Scientist: The binder covers a helix of the toxin ParE1/3/4, from Alphaproteobacteria, along with a neighbouring strand and loops. It is a nanobody, and both chains are numbered sequentially, without antibody numbering.

The target is: MKLRYSRGALADLEEIFSYIARDNPRAAARLVERIERVSSLIADQPYIGMVTRNARVRRFPIGNYLIVYEIDVDEVIIQYVRHGARRRPWEGER

The starting design is: QVQLVETGGGLVQPGGSLRLSCTASGFTLGNELMTWYRQAPGKQRELVAVIVSEDGTTNYTDSVRGRFTISRDNTKNMVYLQMNSLKPEDTAVYYCNVYGDDSWGQGTQVTVSS

Co-folded model of the target and the binder:
């Protein structure tokens, strides 16, 4: 399938890179390379990610981050990349 | 020059288990995506499982999720695929590969038959 990044996903990657690169530019580059490599794998094998409530949206965890992507007719769209271990600011919502 | 050798295949009854091994040489496991693929006769090679070597994150295709487990042992430079609750549909040659690498090993045959 074709691979496309949303504007939000590109912004997420820039923010992640800039945050890590302040202290360790090589680690930042390695993480971005890893995300790009995983995104290419997802384009080749879109159903490798974990299902969500939306049948067209899947998630691929990678380290402390979560790639969220959408499967469209002939393309995979990386929608955003987020920190996967974030704690909710509210407690006890059940 | 990366070499990957698959072992552990065999004939097993439905519901049985097998553990496949992949011995890596020519590199140390690091930032690579280590994968297991399978190919049944007359079908395309399909991704089964992936492990992100650096952080140990795993993912699986829907048809094997909950039944198969990919793992690694960096001290032995090995990747494994534990296959439980095997079905006739799992019959294929299984390949270990570094994602993006053009070289493929001979694979290991898994046959699930009553």
């Amino acid at each position: 399938m074709k691979l496309r990044y949303s504007r939000g996903a590109l912004a997420d990657l820039e923010e992640i890179f800039s945050y890590i690169a302040r202290d360790n530019p090589r680690a930042a580059a390695r993480l971005v390379e890893r995300i790009e490599r995983v995104s290419s794998l997802i384009a080749d094998q879109p159903y490798i990610g974990m299902v969500t409530r939306n049948a067209r949206v899947r998630r691929f965890p990678i380290g402390n981050y979560l790639i969220v992507y959408e499967i469209d007719v002939d393309e995979v769209i990386i929608q955003y990349v987020r920190h996967g271990a974030r704690r909710r600011p509210w407690e006890g919502e059940r | 020059q990366v070499q990957l050798v698959e072992t552990g295949g065999g004939l097993v009854q439905p519901g049985g288990s097998l553990r496949l091994s992949c011995t890596a040489s020519g590199f140390t496991l690091g930032n690579e995506l280590m994968t297991w693929y399978r190919q049944a006769p007359g079908k395309q090679r399909e991704l089964v499982a992936v492990i992100v070597s650096e952080d140990g994150t795993t993912n699986y295709t829907d048809s094997v999720r909950g039944r198969f487990t990919i793992s690694r042992d960096n001290t032995k430079n090995m990747v494994y695929l534990q296959m439980n609750s095997l079905k006739p549909e799992d019959t294929a040659v299984y390949y270990c590969n570094v994602y993006g690498d053009d070289s493929w090993g001979q694979g290991t045959q898994v046959t699930v038959s009553s």

What is that surface like?

Colleague: The target offers hydrophobic Val38, Leu41, Ile48, Phe60 and Ile62, bordered by Arg30, Arg34, Arg37 and Arg58. All structures and binding outcomes here are computed, and none is measured.

Scientist: Does the N31D+D55F+Y99P variant weaken or strengthen the association with the target?

Colleague: It is predicted to weaken it. In the binder's CDR3, proline gives up Tyr99's packing and hydrogen bonds around target Ser40, Leu41 and Asp44. In CDR1, residue 31 moves its backbone hydrogen bond from target Arg37 to Arg34. In CDR2, Phe55 loses a hydrogen bond to target Gly63 but packs more widely, reaching Leu31, Arg34 and Ile62. The losses may outweigh that gain.

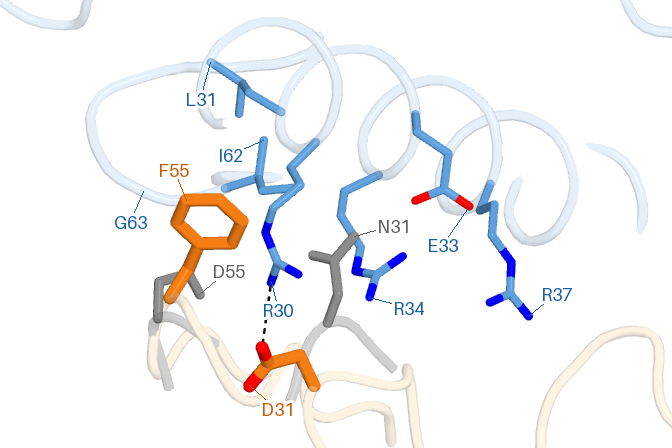
D55F and N31D near target Leu31, Arg34, Arg37 and Gly63, with old side chains gray, new ones orange and target residues blue. Each close-up shows one of several predicted models, with close polar atoms joined by dashes; the discussion ignores those that don't recur across predictions.

Scientist: Would L33K+V52S+Y99D hurt the binder's grip?

Colleague: Yes, it is predicted to weaken binding greatly, and no reliable pose emerges. The binder's Leu33, in CDR1, normally rests on target Arg37, Val38 and Leu41, Val52 on Arg34, and Tyr99 on Leu41 and its neighbours. Making all three polar or charged probably strips away hydrophobic contact.

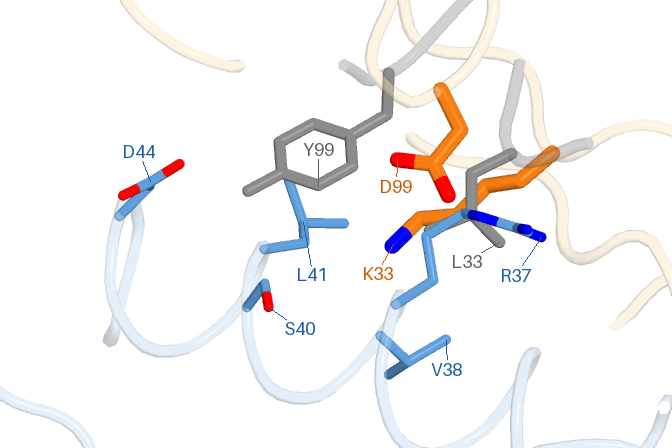
Y99D and L33K, laid onto the earlier pose, near target Arg37, Val38, Leu41 and Asp44.

Scientist: What's the binding outcome of L33D+Y99F?

Colleague: A large predicted reduction, again without a dependable pose. Aspartate would put a charge against target Val38 and Leu41, while phenylalanine lacks the hydroxyl that lets tyrosine make side-chain hydrogen bonds. Either could contribute.

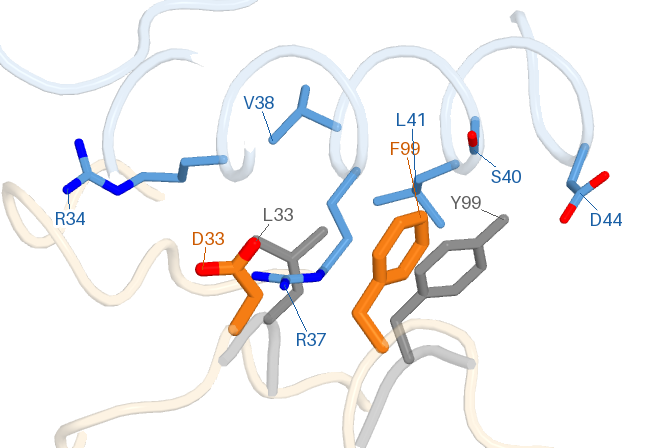
Y99F and L33D, laid onto the earlier pose, near target Val38, Ser40, Leu41 and Asp44.

Scientist: Does D55G+Y99F strengthen how the binder holds on?

Colleague: No, predicted binding gets much weaker. Gly55 makes no lasting contact where Asp55 bonds to the backbone of target Gly63. Phe99 still lies against target Ser40 and Leu41, but the hydrogen bonds to them and to Asp44 disappear. The binder's Leu33 also loses touch with Leu41, so the interface seems to loosen in several places.

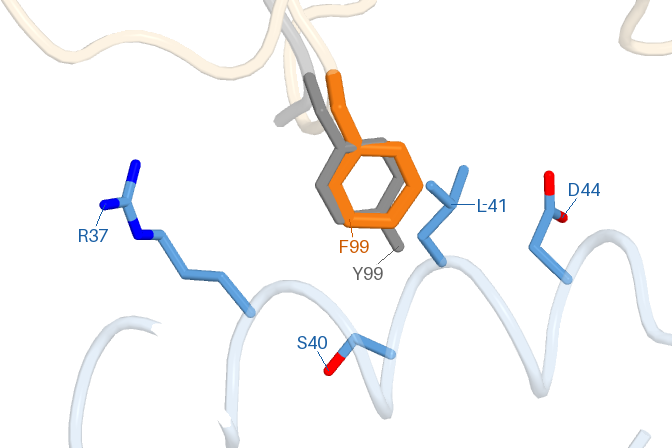
Y99F beside target Arg37, Ser40, Leu41 and Asp44.

Scientist: Does T57S+Y99W weaken or strengthen the association?

Colleague: It strengthens it in the predictions, and this becomes the working design. Ser57, in CDR2, keeps threonine's hydrogen bond to target Gly63 with less packing. Trp99 covers target Ser40 and Leu41 without tyrosine's hydrogen bonds. Meanwhile, the binder's Asn59 gains contact with target Ile48 and a hydrogen bond to the backbone of Arg59. Perhaps CDR2 settles better against the strand, but neither swap can be credited alone.

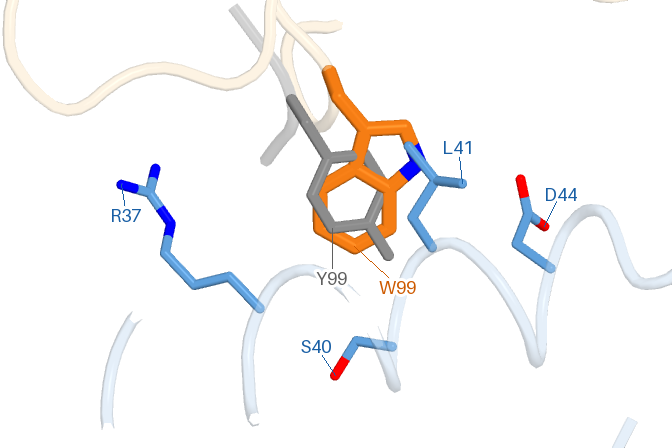
Y99W beside target Arg37, Ser40, Leu41 and Asp44.

Scientist: Would N31D+V52D+D55S hurt the grip?

Colleague: Yes, modelled binding falls sharply. Asp52 forms a salt bridge with target Arg34, but Ser55 gives up the one Asp55 makes in the working design. Asp31 only grazes the target, losing the backbone bond to Arg37. The new charge at binder position 52 also sits near target Val38 and Phe60, which may be costly.

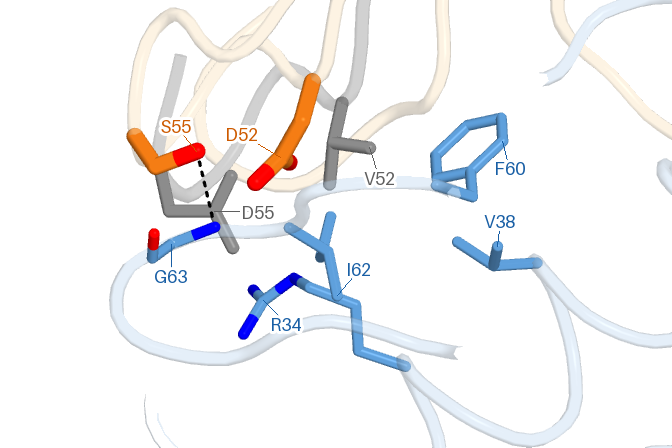
D55S and V52D near target Arg34, Val38, Phe60, Ile62 and Gly63.

Scientist: What's the binding outcome of D55I+S57R?

Colleague: A steep predicted reduction, with no trustworthy pose. Both original residues hydrogen-bond to the backbone of target Gly63, and Asp55 also pairs with Arg34. Isoleucine's side chain can do neither, and arginine may be too long or too positive for serine's place.

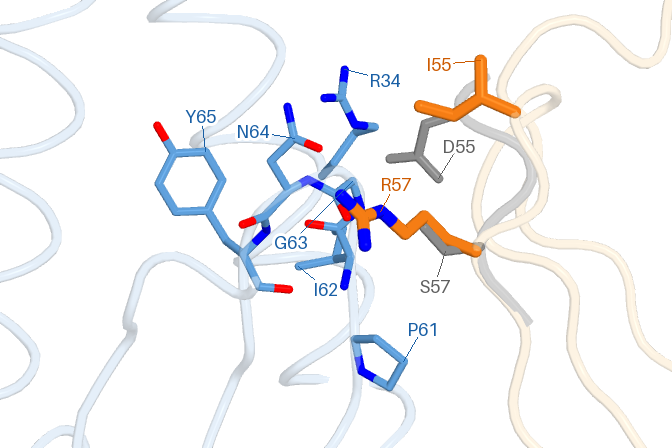
D55I and S57R, laid onto the earlier pose, near target Arg34, Pro61, Ile62 and Gly63.

Scientist: Does N31Q+E54Q+N59L strengthen the hold?

Colleague: No, binding is expected to get far weaker, and the pose is uncertain. Neutralizing the binder's Glu54, in CDR2, removes its salt bridges to target Arg30 and Arg34. Leucine cannot offer Asn59's polar side chain to the target strand, and Gln31 might disturb the contact with Arg37. Their effects can't be separated.

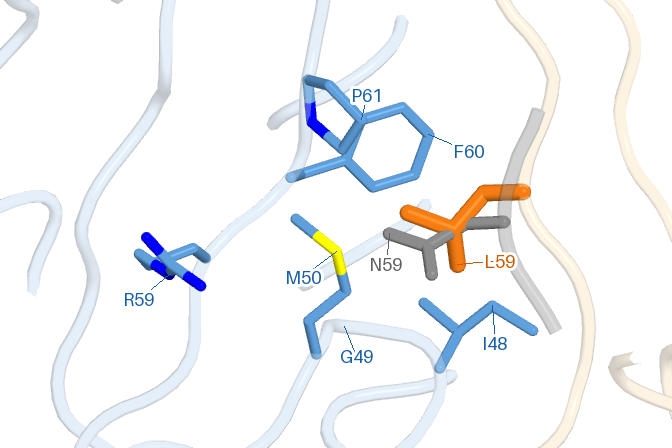
N59L near target Ile48, Gly49, Arg59 and Phe60.

Scientist: Does N59W+W99Y weaken or strengthen the association?

Colleague: It weakens it greatly in the predictions, leaving no convincing pose. Tyrosine at 99 already fits the starting interface, so I suspect Trp59 more. The binder's Asn59 nestles against target Ile48, Gly49 and Phe60, where a bulky ring may not fit.

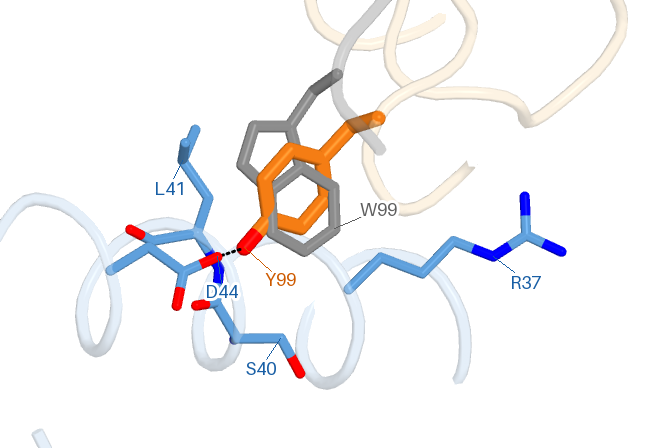
W99Y beside target Arg37, Ser40, Leu41 and Asp44.

Scientist: Would G30I+D101S hurt the grip?

Colleague: No, it is predicted to improve it, and both swaps join the working design. Neither position 30 in CDR1 nor 101 in CDR3 steadily touches the target, before or after, so the contacts don't explain the gain. An effect on loop shape is possible.

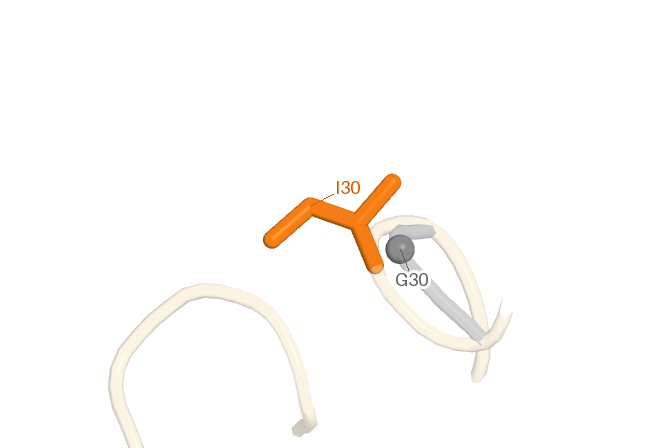
G30I, with no target residue close enough to be drawn.

Scientist: What's the binding outcome of L33K+V52I?

Colleague: A large computed reduction, with no settled pose. Isoleucine is a modest change to Val52, which only brushes target Arg34, Val38 and Phe60. Lysine looks the likelier problem, replacing Leu33's hydrophobic packing with a positive charge beside target Arg37. That fits the other charged swaps at 33, though none is tested alone.

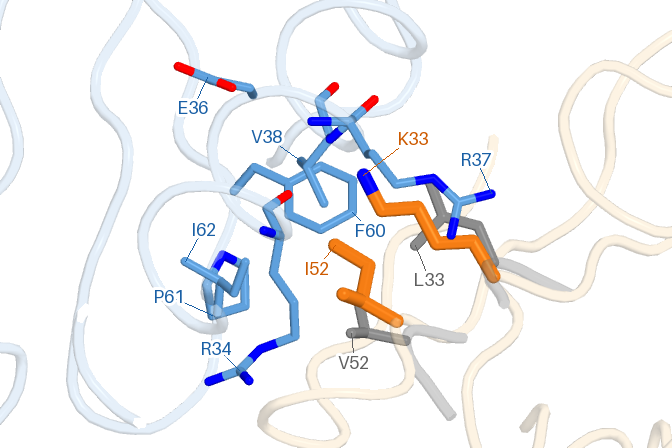
L33K and V52I, laid onto the earlier pose, near target Arg34, Arg37, Val38 and Phe60.

Scientist: Does S57T+W99Y strengthen the hold?

Colleague: No, predicted binding gets weaker. This restores both starting residues. Tyr99 recovers its hydrogen bonds to target Ser40, Leu41 and Asp44, and Thr57 reaches Pro61. However, the binder's Asn59 loses its contact with Gly49 and its bond to the Arg59 backbone, which may matter more.

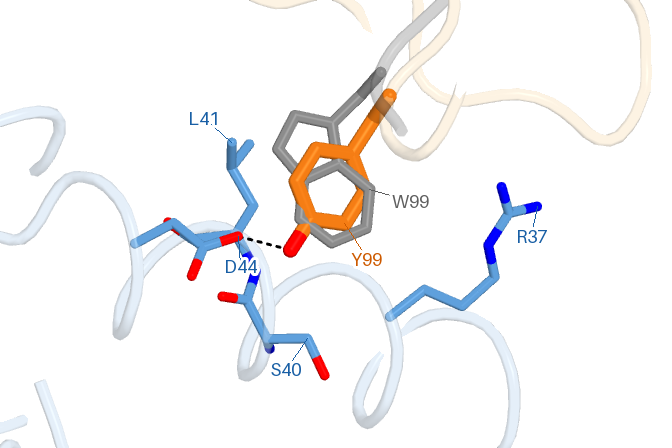
W99Y beside target Arg37, Ser40, Leu41 and Asp44.

Scientist: Does D55N+S57E weaken or strengthen the association?

Colleague: It is expected to weaken it a great deal. Glu57 keeps serine's contacts with target Ile62 and Gly63, but Asn55 loses both the Arg34 salt bridge and the Gly63 bond. The binder's Glu54 also loses its pairing with Arg30, and Asn59 its bond to the strand. CDR2 appears to give up anchors without finding replacements.

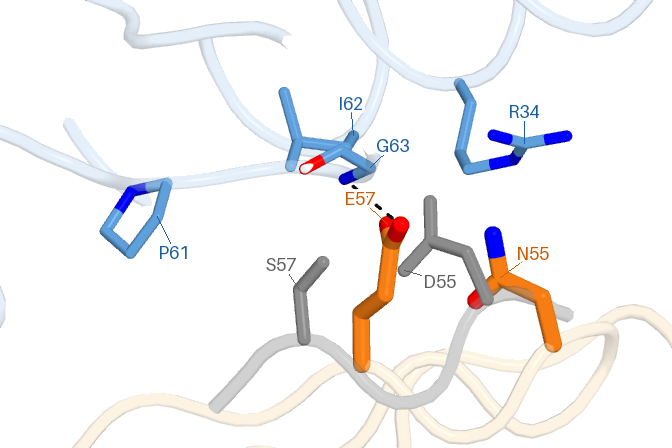
S57E and D55N near target Arg34, Pro61, Ile62 and Gly63.

Scientist: Would E32D+S57T hurt the grip?

Colleague: Yes, predicted binding drops heavily. The binder's Glu32, in CDR1, forms a salt bridge with target Arg37, which the shorter aspartate apparently can't reach, and Asn31's backbone bond to Arg37 goes too. Thr57 keeps the Gly63 bond but shifts from Ile62 to Pro61, while Asn59 loses Ile48 and Gly49. Once again, threonine at 57 accompanies poorer contact at 59.

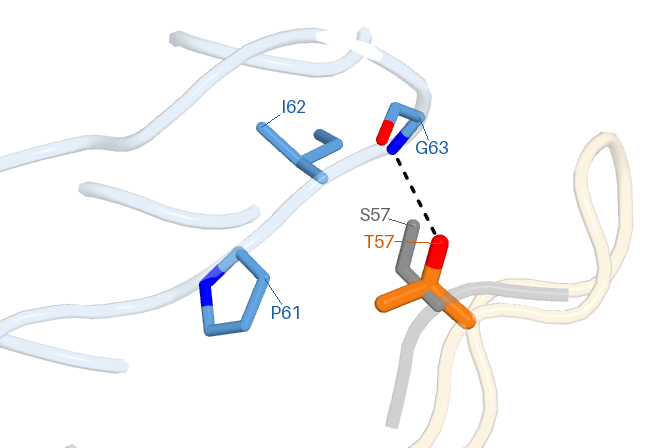
S57T beside target Pro61, Ile62 and Gly63.

Scientist: What's the binding outcome of E54Y+D55Y+W99Y?

Colleague: A predicted improvement, making this the working design. Binder positions 54 and 55 give up their salt bridges. Instead, Tyr54 lies against target Arg30 and hydrogen-bonds to it, while Tyr55 packs against Leu31, Arg34, Ile62 and Gly63 and bonds to the Leu31 backbone. Tyr99 regains its hydrogen bonds around Asp44. Tyrosine may suit this surface because its ring covers arginine stems and hydrophobic residues while its hydroxyl finds a partner. The earlier Phe55 packs similarly without that bond, though it comes with different swaps.

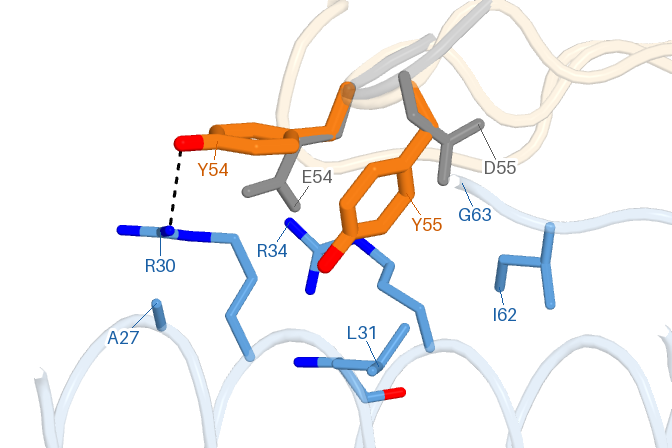
D55Y and E54Y near target Arg30, Leu31, Arg34, Ile62 and Gly63.

Scientist: Does N31I+L33V+Y55S strengthen the hold?

Colleague: No, modelled binding gets much weaker, and no reliable pose remains. Serine is too small to fill Tyr55's place between target Leu31 and Ile62. Valine shortens Leu33's reach toward Val38 and Leu41, and Ile31 may disturb the backbone bond to Arg37. Lost packing is a plausible cause.

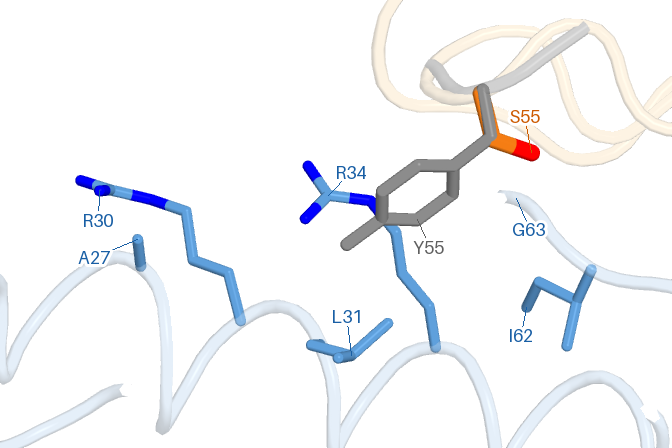
Y55S near target Leu31, Arg34, Ile62 and Gly63.

Scientist: Which design comes out best overall?

Colleague: The one carrying G30I+E54Y+D55Y+T57S+D101S, with position 99 back at tyrosine. It is predicted to bind far better than the start, and its modelled interface is confident.

Its sequence is: QVQLVETGGGLVQPGGSLRLSCTASGFTLINELMTWYRQAPGKQRELVAVIVSYYGSTNYTDSVRGRFTISRDNTKNMVYLQMNSLKPEDTAVYYCNVYGSDSWGQGTQVTVSS

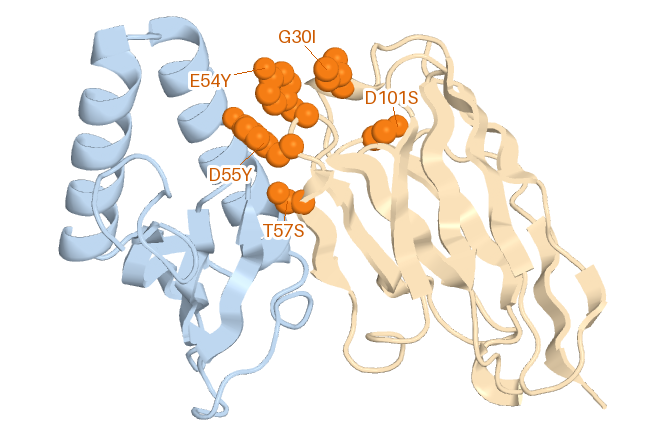
The final complex, with the target pale blue, the binder pale orange and side chains that differ from the start as orange spheres.

Scientist: So what does this target want from a binder?

Colleague: The predictions favor a hydrophobic centre, with binder Leu33 and Val50 against target Val38, Leu41, Ile48 and Phe60. Along the helix, they favor tyrosines at binder positions 54 and 55, Asn31's backbone bond and Glu32's long acidic side chain at Arg37, and tyrosine or tryptophan at 99 over Leu41. Along the strand, they favor small polar residues, binder Ser57 and Asn59, that bond to the target's backbone, while framework Asp62 pairs with target Arg58. Binder Ile30 and Ser101 help as a pair, for unclear reasons.

Most swaps come in groups, so the cautions are inferences. The predictions argue against charge at binder positions 33 or 52, shortening Glu32, enlarging 57 or 59, and any residue at 55 that gives up aspartate's polar contacts without supplying tyrosine's packing and hydrogen bond.